Editing an antibody against a DUF1330 protein

An arginine in a target loop stands out at this site, its positive charge met by two aspartates of the starting antibody. The target is a DUF1330 domain-containing protein from Xanthomonadaceae, and the binder is an antibody Fv. All structures and effects described here come from computation, and none was measured in an experiment.

Target sequence: MSAYLIGNVEIHDEHTIDEYRRRALPLVEKFGGKAIVIDATPVYFEGNWIPRNMILLEFPSLSAIRSLLSSPEYAPLAAMRQSSAHTDLVAFGAD

Starting design: VH: QVQLQESGPGLVKPSETLSLTCTVSGGSLEYSTMYWTWIRQSPGKGLEWIGHIESSGETNYNPSLKSRLTISIDTSKTQFSLKLSSVTAADTAIYYCVRVRKSNRGAIWGQGTMVTVSS VL: DIQMTQSPSSLSASVGDRVTITCQASQDVLRLLNWYQQKPGKAPKLLIYDADRLQTGVPSRFSGSGSGTDFTFTISSLQPEDIATYFCQHDREPPPAFGGGTKVEIK

This is the structural model for those sequences.
């Protein structure tokens, strides 16, 4: 397992995010991913970046992450997440 | 829409226990993204964070009050509560219950309830 | 514990004036500093979080700046409805703490 999707998820509609998560988790697993941490409040050591609610997902590759995020099944879930939270997503790791 | 309302006695005798309940309507206490918070305000000390509880039952208390303080949550009744033992006149204040979002500190405050500690 | 020292404790200004309030933290709080407004008889209302971010629905005449230990809150053009007491508050680590407040009045 060699790639990671990291997000800062600033929720303003908790009900919709719960529904999103319930539907999104099986899809994450279909693409070989697993949730390592959700709803994490960071400990702040230095700098100007203040993420407030972090997620960490692990995948076999960056290709798996791209496949999930571009899939037709995920598109309505992305809309659900984006309507209920501000999100910043990045990934790193191996192809 | 979510609303918070404090309830409890407005007058408490010195050395007794101050007990308040916050009733939450229009929302759930089960979300892990919230701090269910007590804050008080007095002329002498201004605004003072008392502590908070999360849906898991995990608490965090102001060290100045910790030895006398219990905060509890009951998700089935949609309530959380404050108990402060051995009160003195210094505990006279307006007490607020507050739902604080972890992500952007957005908050919903109760109306506040005045508690007077007097013989 | 981290203490907040807020100044001035009160001020009077005319409608349209620029108002500036400062807070100093006893220790580095990065940008984890918030500003609240409290009108008489009401609960405090969050205006600014993370030093300079406006909460949704807050007019743009309110602004904040600073990092570390020194922070400034500004009302660019004071309006009659801005009569209130203003508080800073750090949330770097528990316990969060509030400044002593600044009462703003109209001349």

Heavy-chain residues carry the prefix H:, light-chain residues carry L:, and target residues have no prefix. Numbering is sequential along each chain. Each step is compared with the baseline, the best design up to that point.

Step 1. What happens when H:p.Ser32Gly in CDR-H1 is paired with L:p.Leu30Phe in CDR-L1? Result: The pair is predicted to be harmless, and the baseline stays. Glycine gives up the serine's hydrogen bond to Asp39, while the phenylalanine ring extends the leucine's contact with Tyr44 to Phe45 and Glu46. Elsewhere, H:Arg101 loses contacts with Ile11 and His12, and L:Arg31 with Asn48. Gains and losses may cancel.

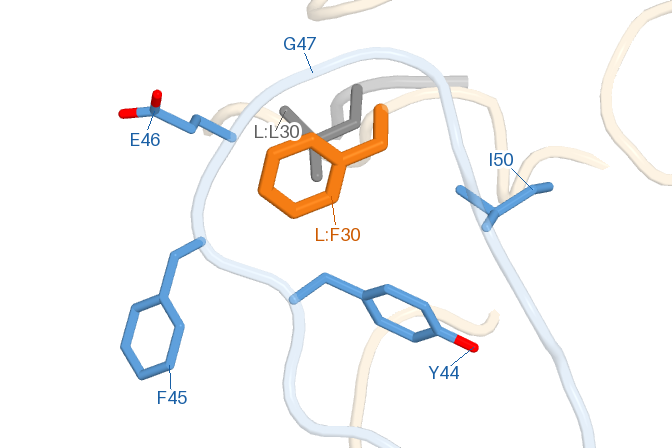
L:p.Leu30Phe beside Tyr44, Phe45 and Glu46, with the old side chain gray, the new one orange and target residues blue. The close-ups each come from a single predicted structure, whose polar contacts are dashed; the text goes by what most predictions agree on, which may be fewer bonds.

Step 2. How do H:p.Tyr31Phe in CDR-H1 and L:p.Leu30Ala in CDR-L1 fare together? Result: This variant is expected to be a weaker binder and is dropped. Phenylalanine keeps the tyrosine's contacts with helix residues Glu14 and Asp18 and adds His15. Alanine leaves Tyr44 and only grazes Gly47. The lost hydrophobic contact is a plausible cause, though neither edit is tested alone.

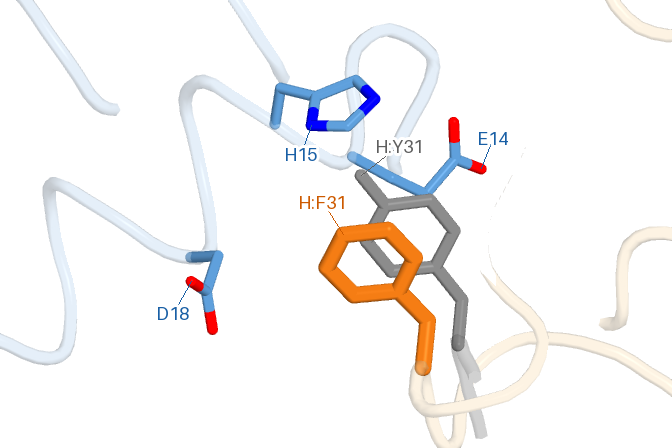
H:p.Tyr31Phe with Glu14, His15 and Asp18.

Step 3. What does H:p.Tyr31His do by itself? Result: Predicted affinity is about the same, so the baseline stays. The smaller, polar ring still rests against Glu14 and now hydrogen-bonds to Asp18, where tyrosine simply made contact. H:Tyr35 also gains a hydrogen bond to Thr41. Either ring appears to suit this acidic helix.

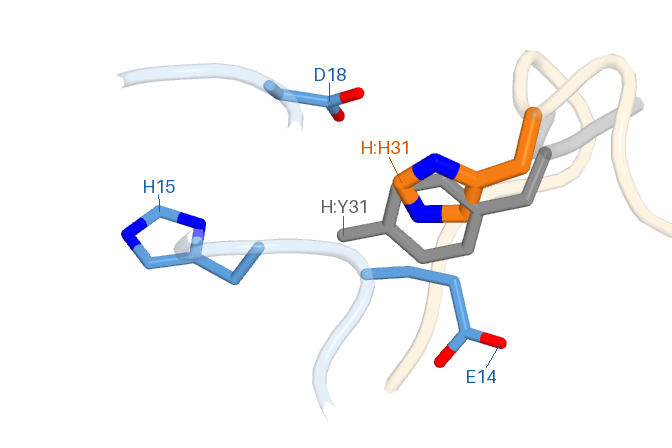
H:p.Tyr31His with Glu14, His15 and Asp18.

Step 4. What is the effect of L:p.Asp91Thr in CDR-L3? Result: It is predicted to be harmless but brings no gain, and is not kept. Neutral threonine hardly reaches Arg52, so the aspartate's salt bridge goes. Meanwhile H:Arg105 leaves the like-charged Arg52 to pair with Glu10, and H:Asn104 settles against Arg52. This rearrangement may offset the loss.

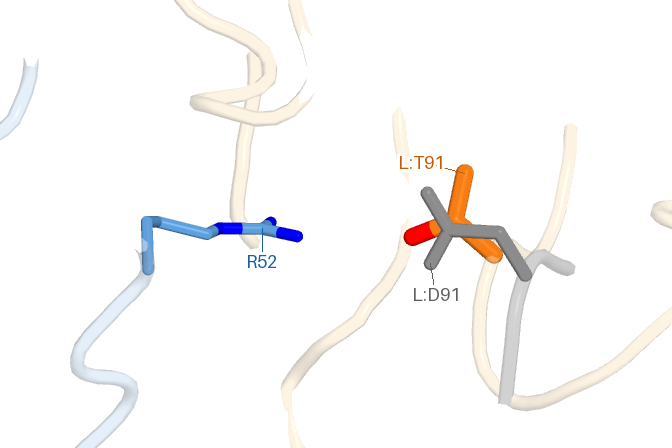
L:p.Asp91Thr with Arg52.

Step 5. How does L:p.Arg31Val in CDR-L1 compare? Result: It is expected to leave affinity about level, and the baseline stays. Valine retains the contacts with Asn48 and Ile50 but cannot make the arginine's hydrogen bond to the Asn48 backbone. H:Arg101 also loses its bond to the His12 backbone. Neither bond seems essential.

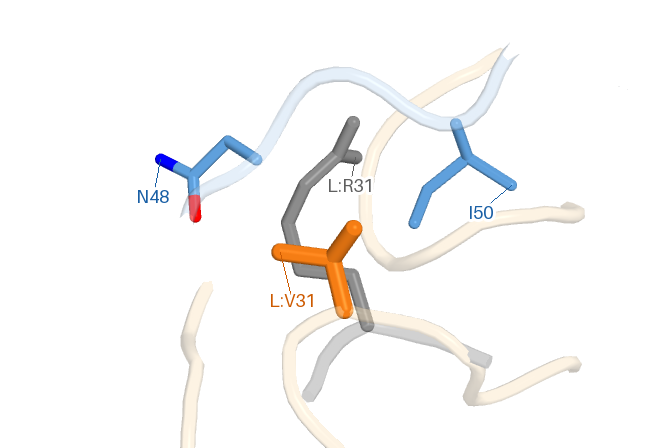
L:p.Arg31Val with Asn48 and Ile50.

Step 6. What follows from H:p.Tyr31Asn? Result: The variant is predicted to bind far worse and is dropped. Tyrosine lay against Glu14 and Asp18, but with asparagine the complex cannot be placed reliably, so new contacts are unknown. Since histidine is tolerated, the position may need a ring's broad surface, which a small amide lacks.

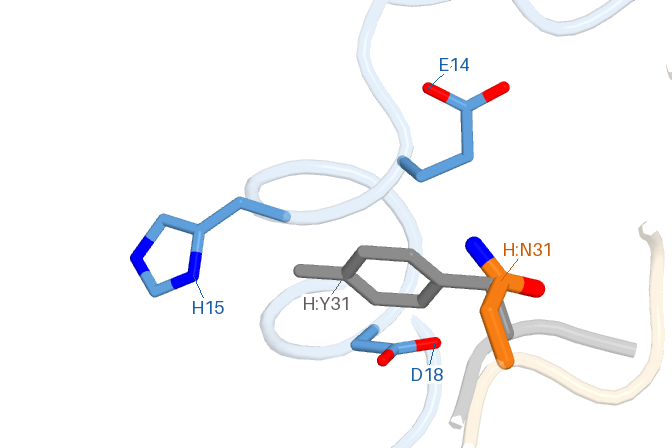
H:p.Tyr31Asn laid onto the earlier design's pose, with Glu14, His15 and Asp18.

Step 7. What does H:p.Ser32Tyr do in CDR-H1? Result: Predicted binding hardly changes, and the baseline stays. Serine only hydrogen-bonded to Asp39, whereas tyrosine bonds to Asp39 and Arg21 and lies against both, as well as Ile11. However, L:Asp91 loses its salt bridge to Arg52, and H:Arg101 its bond to the His12 backbone. Local gains may be paid for elsewhere.

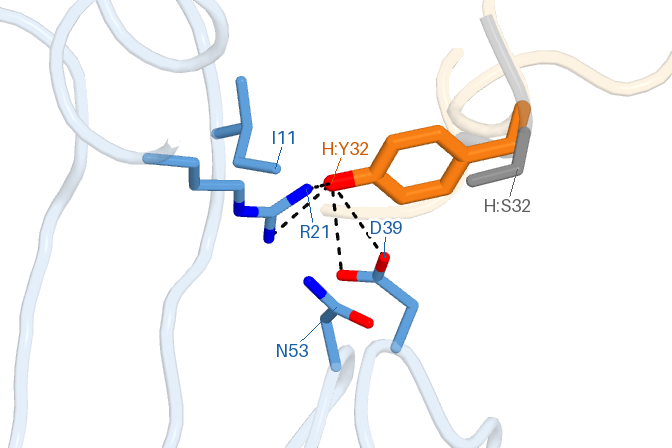
H:p.Ser32Tyr with Ile11, Arg21, Asp39 and Asn53.

Step 8. How do H:p.Lys102Asp in CDR-H3 and L:p.Asp50Pro in CDR-L2 fare? Result: Together they are expected to reduce affinity, and both are dropped. The lysine only brushed Thr41 and Arg52, while L:Asp50 touched Ile50 and formed a salt bridge with Arg52. The variant yields no dependable model of the complex. Proline removes that charge pair and restricts the backbone, and the new aspartate could be repelled by Asp39, so either edit might be responsible.

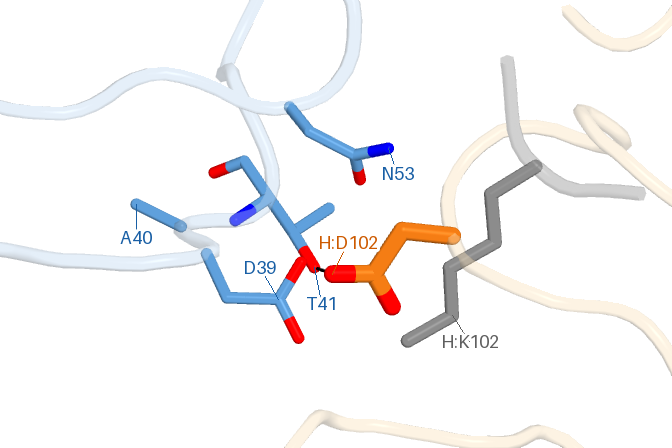
H:p.Lys102Asp with Asp39, Ala40, Thr41 and Asn53.

Step 9. What happens with L:p.Arg31Phe? Result: It is predicted to diminish binding and is not kept. Like valine, phenylalanine touches Asn48 and Ile50 without the arginine's backbone hydrogen bond. H:Arg101 also loses its hold on His12. The contacts do not clearly explain the decline, though a rigid, bulky ring may fit this loop poorly.

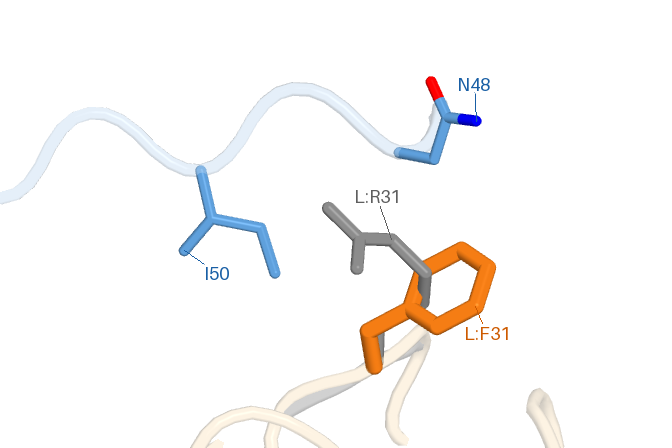
L:p.Arg31Phe with Asn48 and Ile50.

Step 10. What is the effect of H:p.Tyr35Val in CDR-H1? Result: The edit is predicted to be harmless, and the baseline stays. Tyrosine only skimmed Thr41, and valine makes no lasting target contact. H:Arg101 again loses its bond to the His12 backbone. The ring seems to contribute little in this baseline.

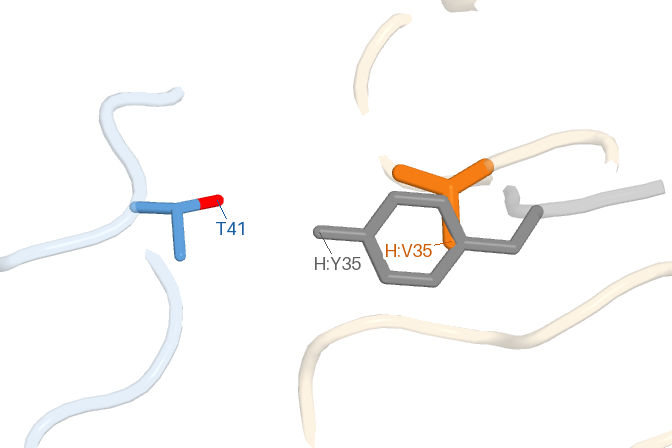
H:p.Tyr35Val with Thr41.

Step 11. How does L:p.Arg31Leu compare? Result: It is expected to bind about as well as the baseline, which stays. Leucine touches Asn48 but gives up Ile50 and the backbone hydrogen bond, while H:Thr33 gains contact with Ile11. H:Arg101 lets go of His12 just as in step 9, so that loss alone is unlikely to explain the phenylalanine outcome.

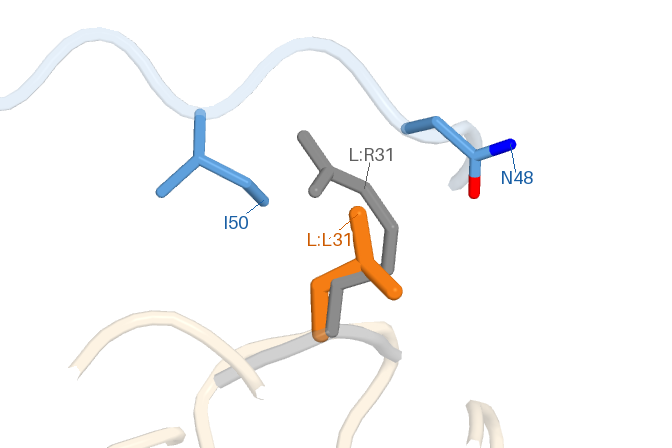
L:p.Arg31Leu with Asn48 and Ile50.

Step 12. What does L:p.Arg31Ile do? Result: Predicted affinity is essentially unchanged, and the edit is not kept. Isoleucine meets Asn48 and Ile50 without the backbone bond. H:Thr33 gains Ile11, L:Asp50 loses Ile50, and H:Arg101 loses its bond to His12. The position appears to accept aliphatic side chains as readily as arginine.

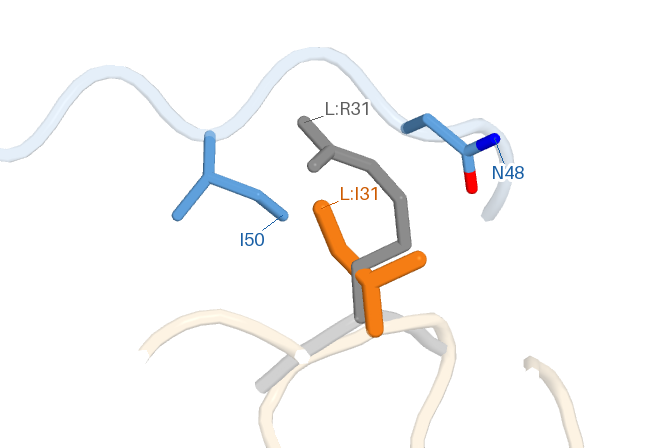
L:p.Arg31Ile with Asn48 and Ile50.

Step 13. What follows from H:p.Ser32Arg? Result: It is expected to enhance affinity and joins the baseline. The serine's hydrogen bond to Asp39 becomes a salt bridge, although the new positive charge also sits near Arg21. The attraction presumably outweighs the repulsion. Neutral tyrosine gave no gain here, which points to charge more than size.

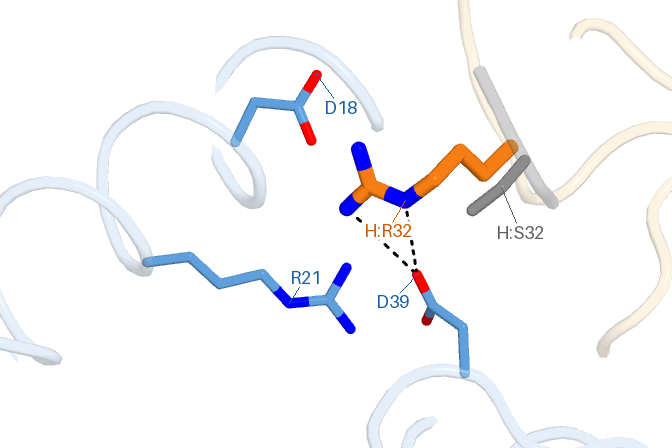
H:p.Ser32Arg with Asp18, Arg21 and Asp39.

Step 14. How does H:p.Arg101Asn in CDR-H3 fare? Result: The variant is expected to be a much stronger binder and becomes the baseline. Asparagine keeps the hydrogen bond to the Ile11 backbone, gives up His12, and trades the salt bridge with Glu14 for a hydrogen bond. H:Lys102 now bonds to Thr41 and the Asp39 backbone, and H:Ser103 reaches Asn53. The shorter side chain may let the whole loop seat better.

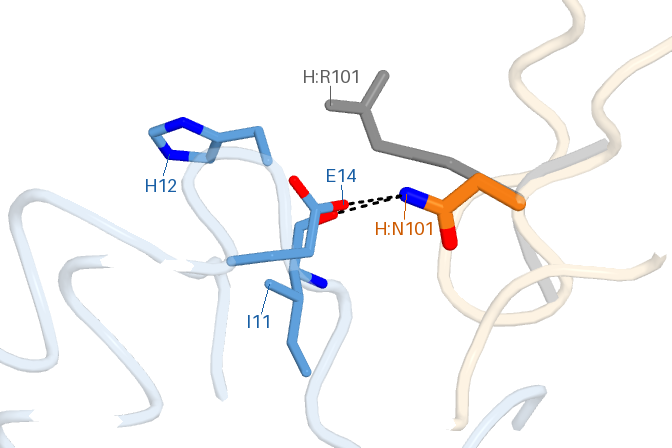
H:p.Arg101Asn with Ile11, His12 and Glu14.

Step 15. What happens when H:p.Asn101Tyr is combined with H:p.Lys102His in CDR-H3? Result: The pair is predicted to be very harmful and is dropped. Tyrosine leans on Glu14 but makes neither of the asparagine's hydrogen bonds. Histidine keeps a bond to Thr41 yet loses the Asp39 backbone, and H:Ser103 parts from Glu10. The rings probably disrupt the loop's polar network, though their separate effects are unknown.

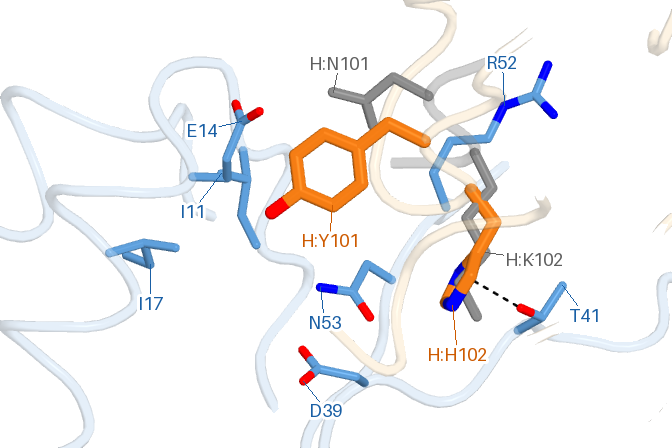
H:p.Asn101Tyr and H:p.Lys102His with Ile11, Glu14, Asp39 and Thr41.

Step 16. How do H:p.Arg105Gln in CDR-H3 and L:p.Leu32Ile in CDR-L1 compare? Result: They are predicted to boost binding, and both enter the baseline. Glutamine stays against Arg52 and replaces a like-charge encounter with a hydrogen bond. Isoleucine touches Tyr44 and Ile50 as leucine did, while L:Asp91 loses its salt bridge to Arg52. Relief of repulsion is a plausible reason, but neither edit is isolated.

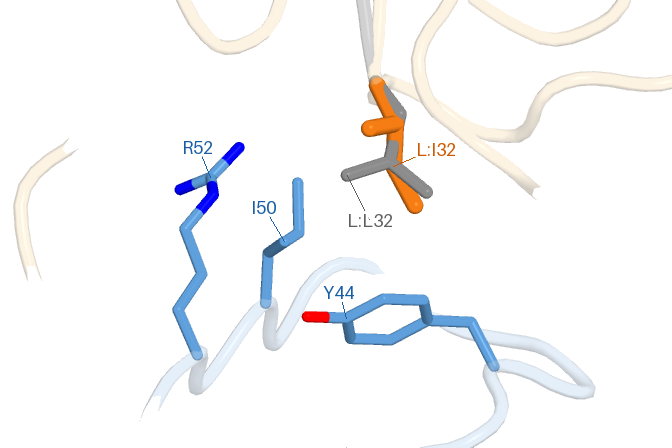
L:p.Leu32Ile with Tyr44, Ile50 and Arg52.

Step 17. What do H:p.Thr33Asn in CDR-H1 and L:p.Leu30Tyr in CDR-L1 do together? Result: This variant is predicted to bind much worse and is dropped. Tyrosine adds Phe45 and Ile50 to the leucine's contacts with Tyr44 and Glu46, and bonds to the backbone of Glu46 and Gly47. Asparagine touches Ile11 where threonine touched Asp39. H:Lys102 loses its bonds to Asp39 and Thr41, and H:Tyr35 its bond to Thr41. These losses may outweigh the gains, and either edit could cause them.

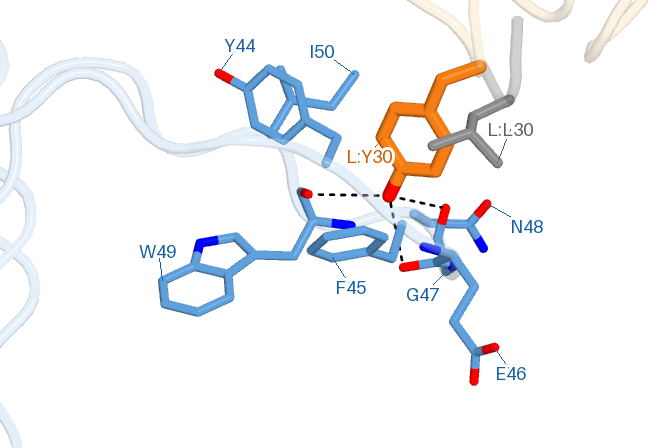
L:p.Leu30Tyr with Tyr44, Phe45, Glu46, Gly47 and Ile50.

The best design overall comes from step 16 and carries H:p.Ser32Arg, H:p.Arg101Asn, H:p.Arg105Gln and L:p.Leu32Ile. It is predicted to bind far better than the starting design, and its interface is modelled with confidence.

Final design: VH: QVQLQESGPGLVKPSETLSLTCTVSGGSLEYRTMYWTWIRQSPGKGLEWIGHIESSGETNYNPSLKSRLTISIDTSKTQFSLKLSSVTAADTAIYYCVRVNKSNQGAIWGQGTMVTVSS VL: DIQMTQSPSSLSASVGDRVTITCQASQDVLRILNWYQQKPGKAPKLLIYDADRLQTGVPSRFSGSGSGTDFTFTISSLQPEDIATYFCQHDREPPPAFGGGTKVEIK

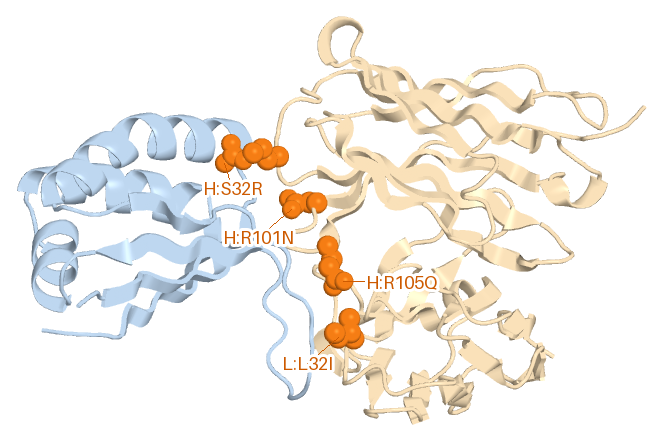
The final complex, with the target pale blue, the binder pale orange and side chains that differ from the start as orange spheres.

On the heavy chain, the predictions favor a ring at H:31 against Glu14 and Asp18, and a positive side chain at H:32 for Asp39. They favor a compact amide at H:101 bonding to Glu14 and the Ile11 backbone, with H:Lys102 reaching Thr41 and the Asp39 backbone. Around Arg52, the preferred design offers a neutral hydrogen-bonding partner at H:105 and an acid at L:50. Aliphatic side chains at L:30 and L:32 cover Tyr44 and Ile50, although the evidence for these last four positions comes from paired edits.

The predictions argue against asparagine at H:31, phenylalanine at L:31, and combinations that disturb the CDR-H3 hydrogen bonds, even when they add contacts elsewhere.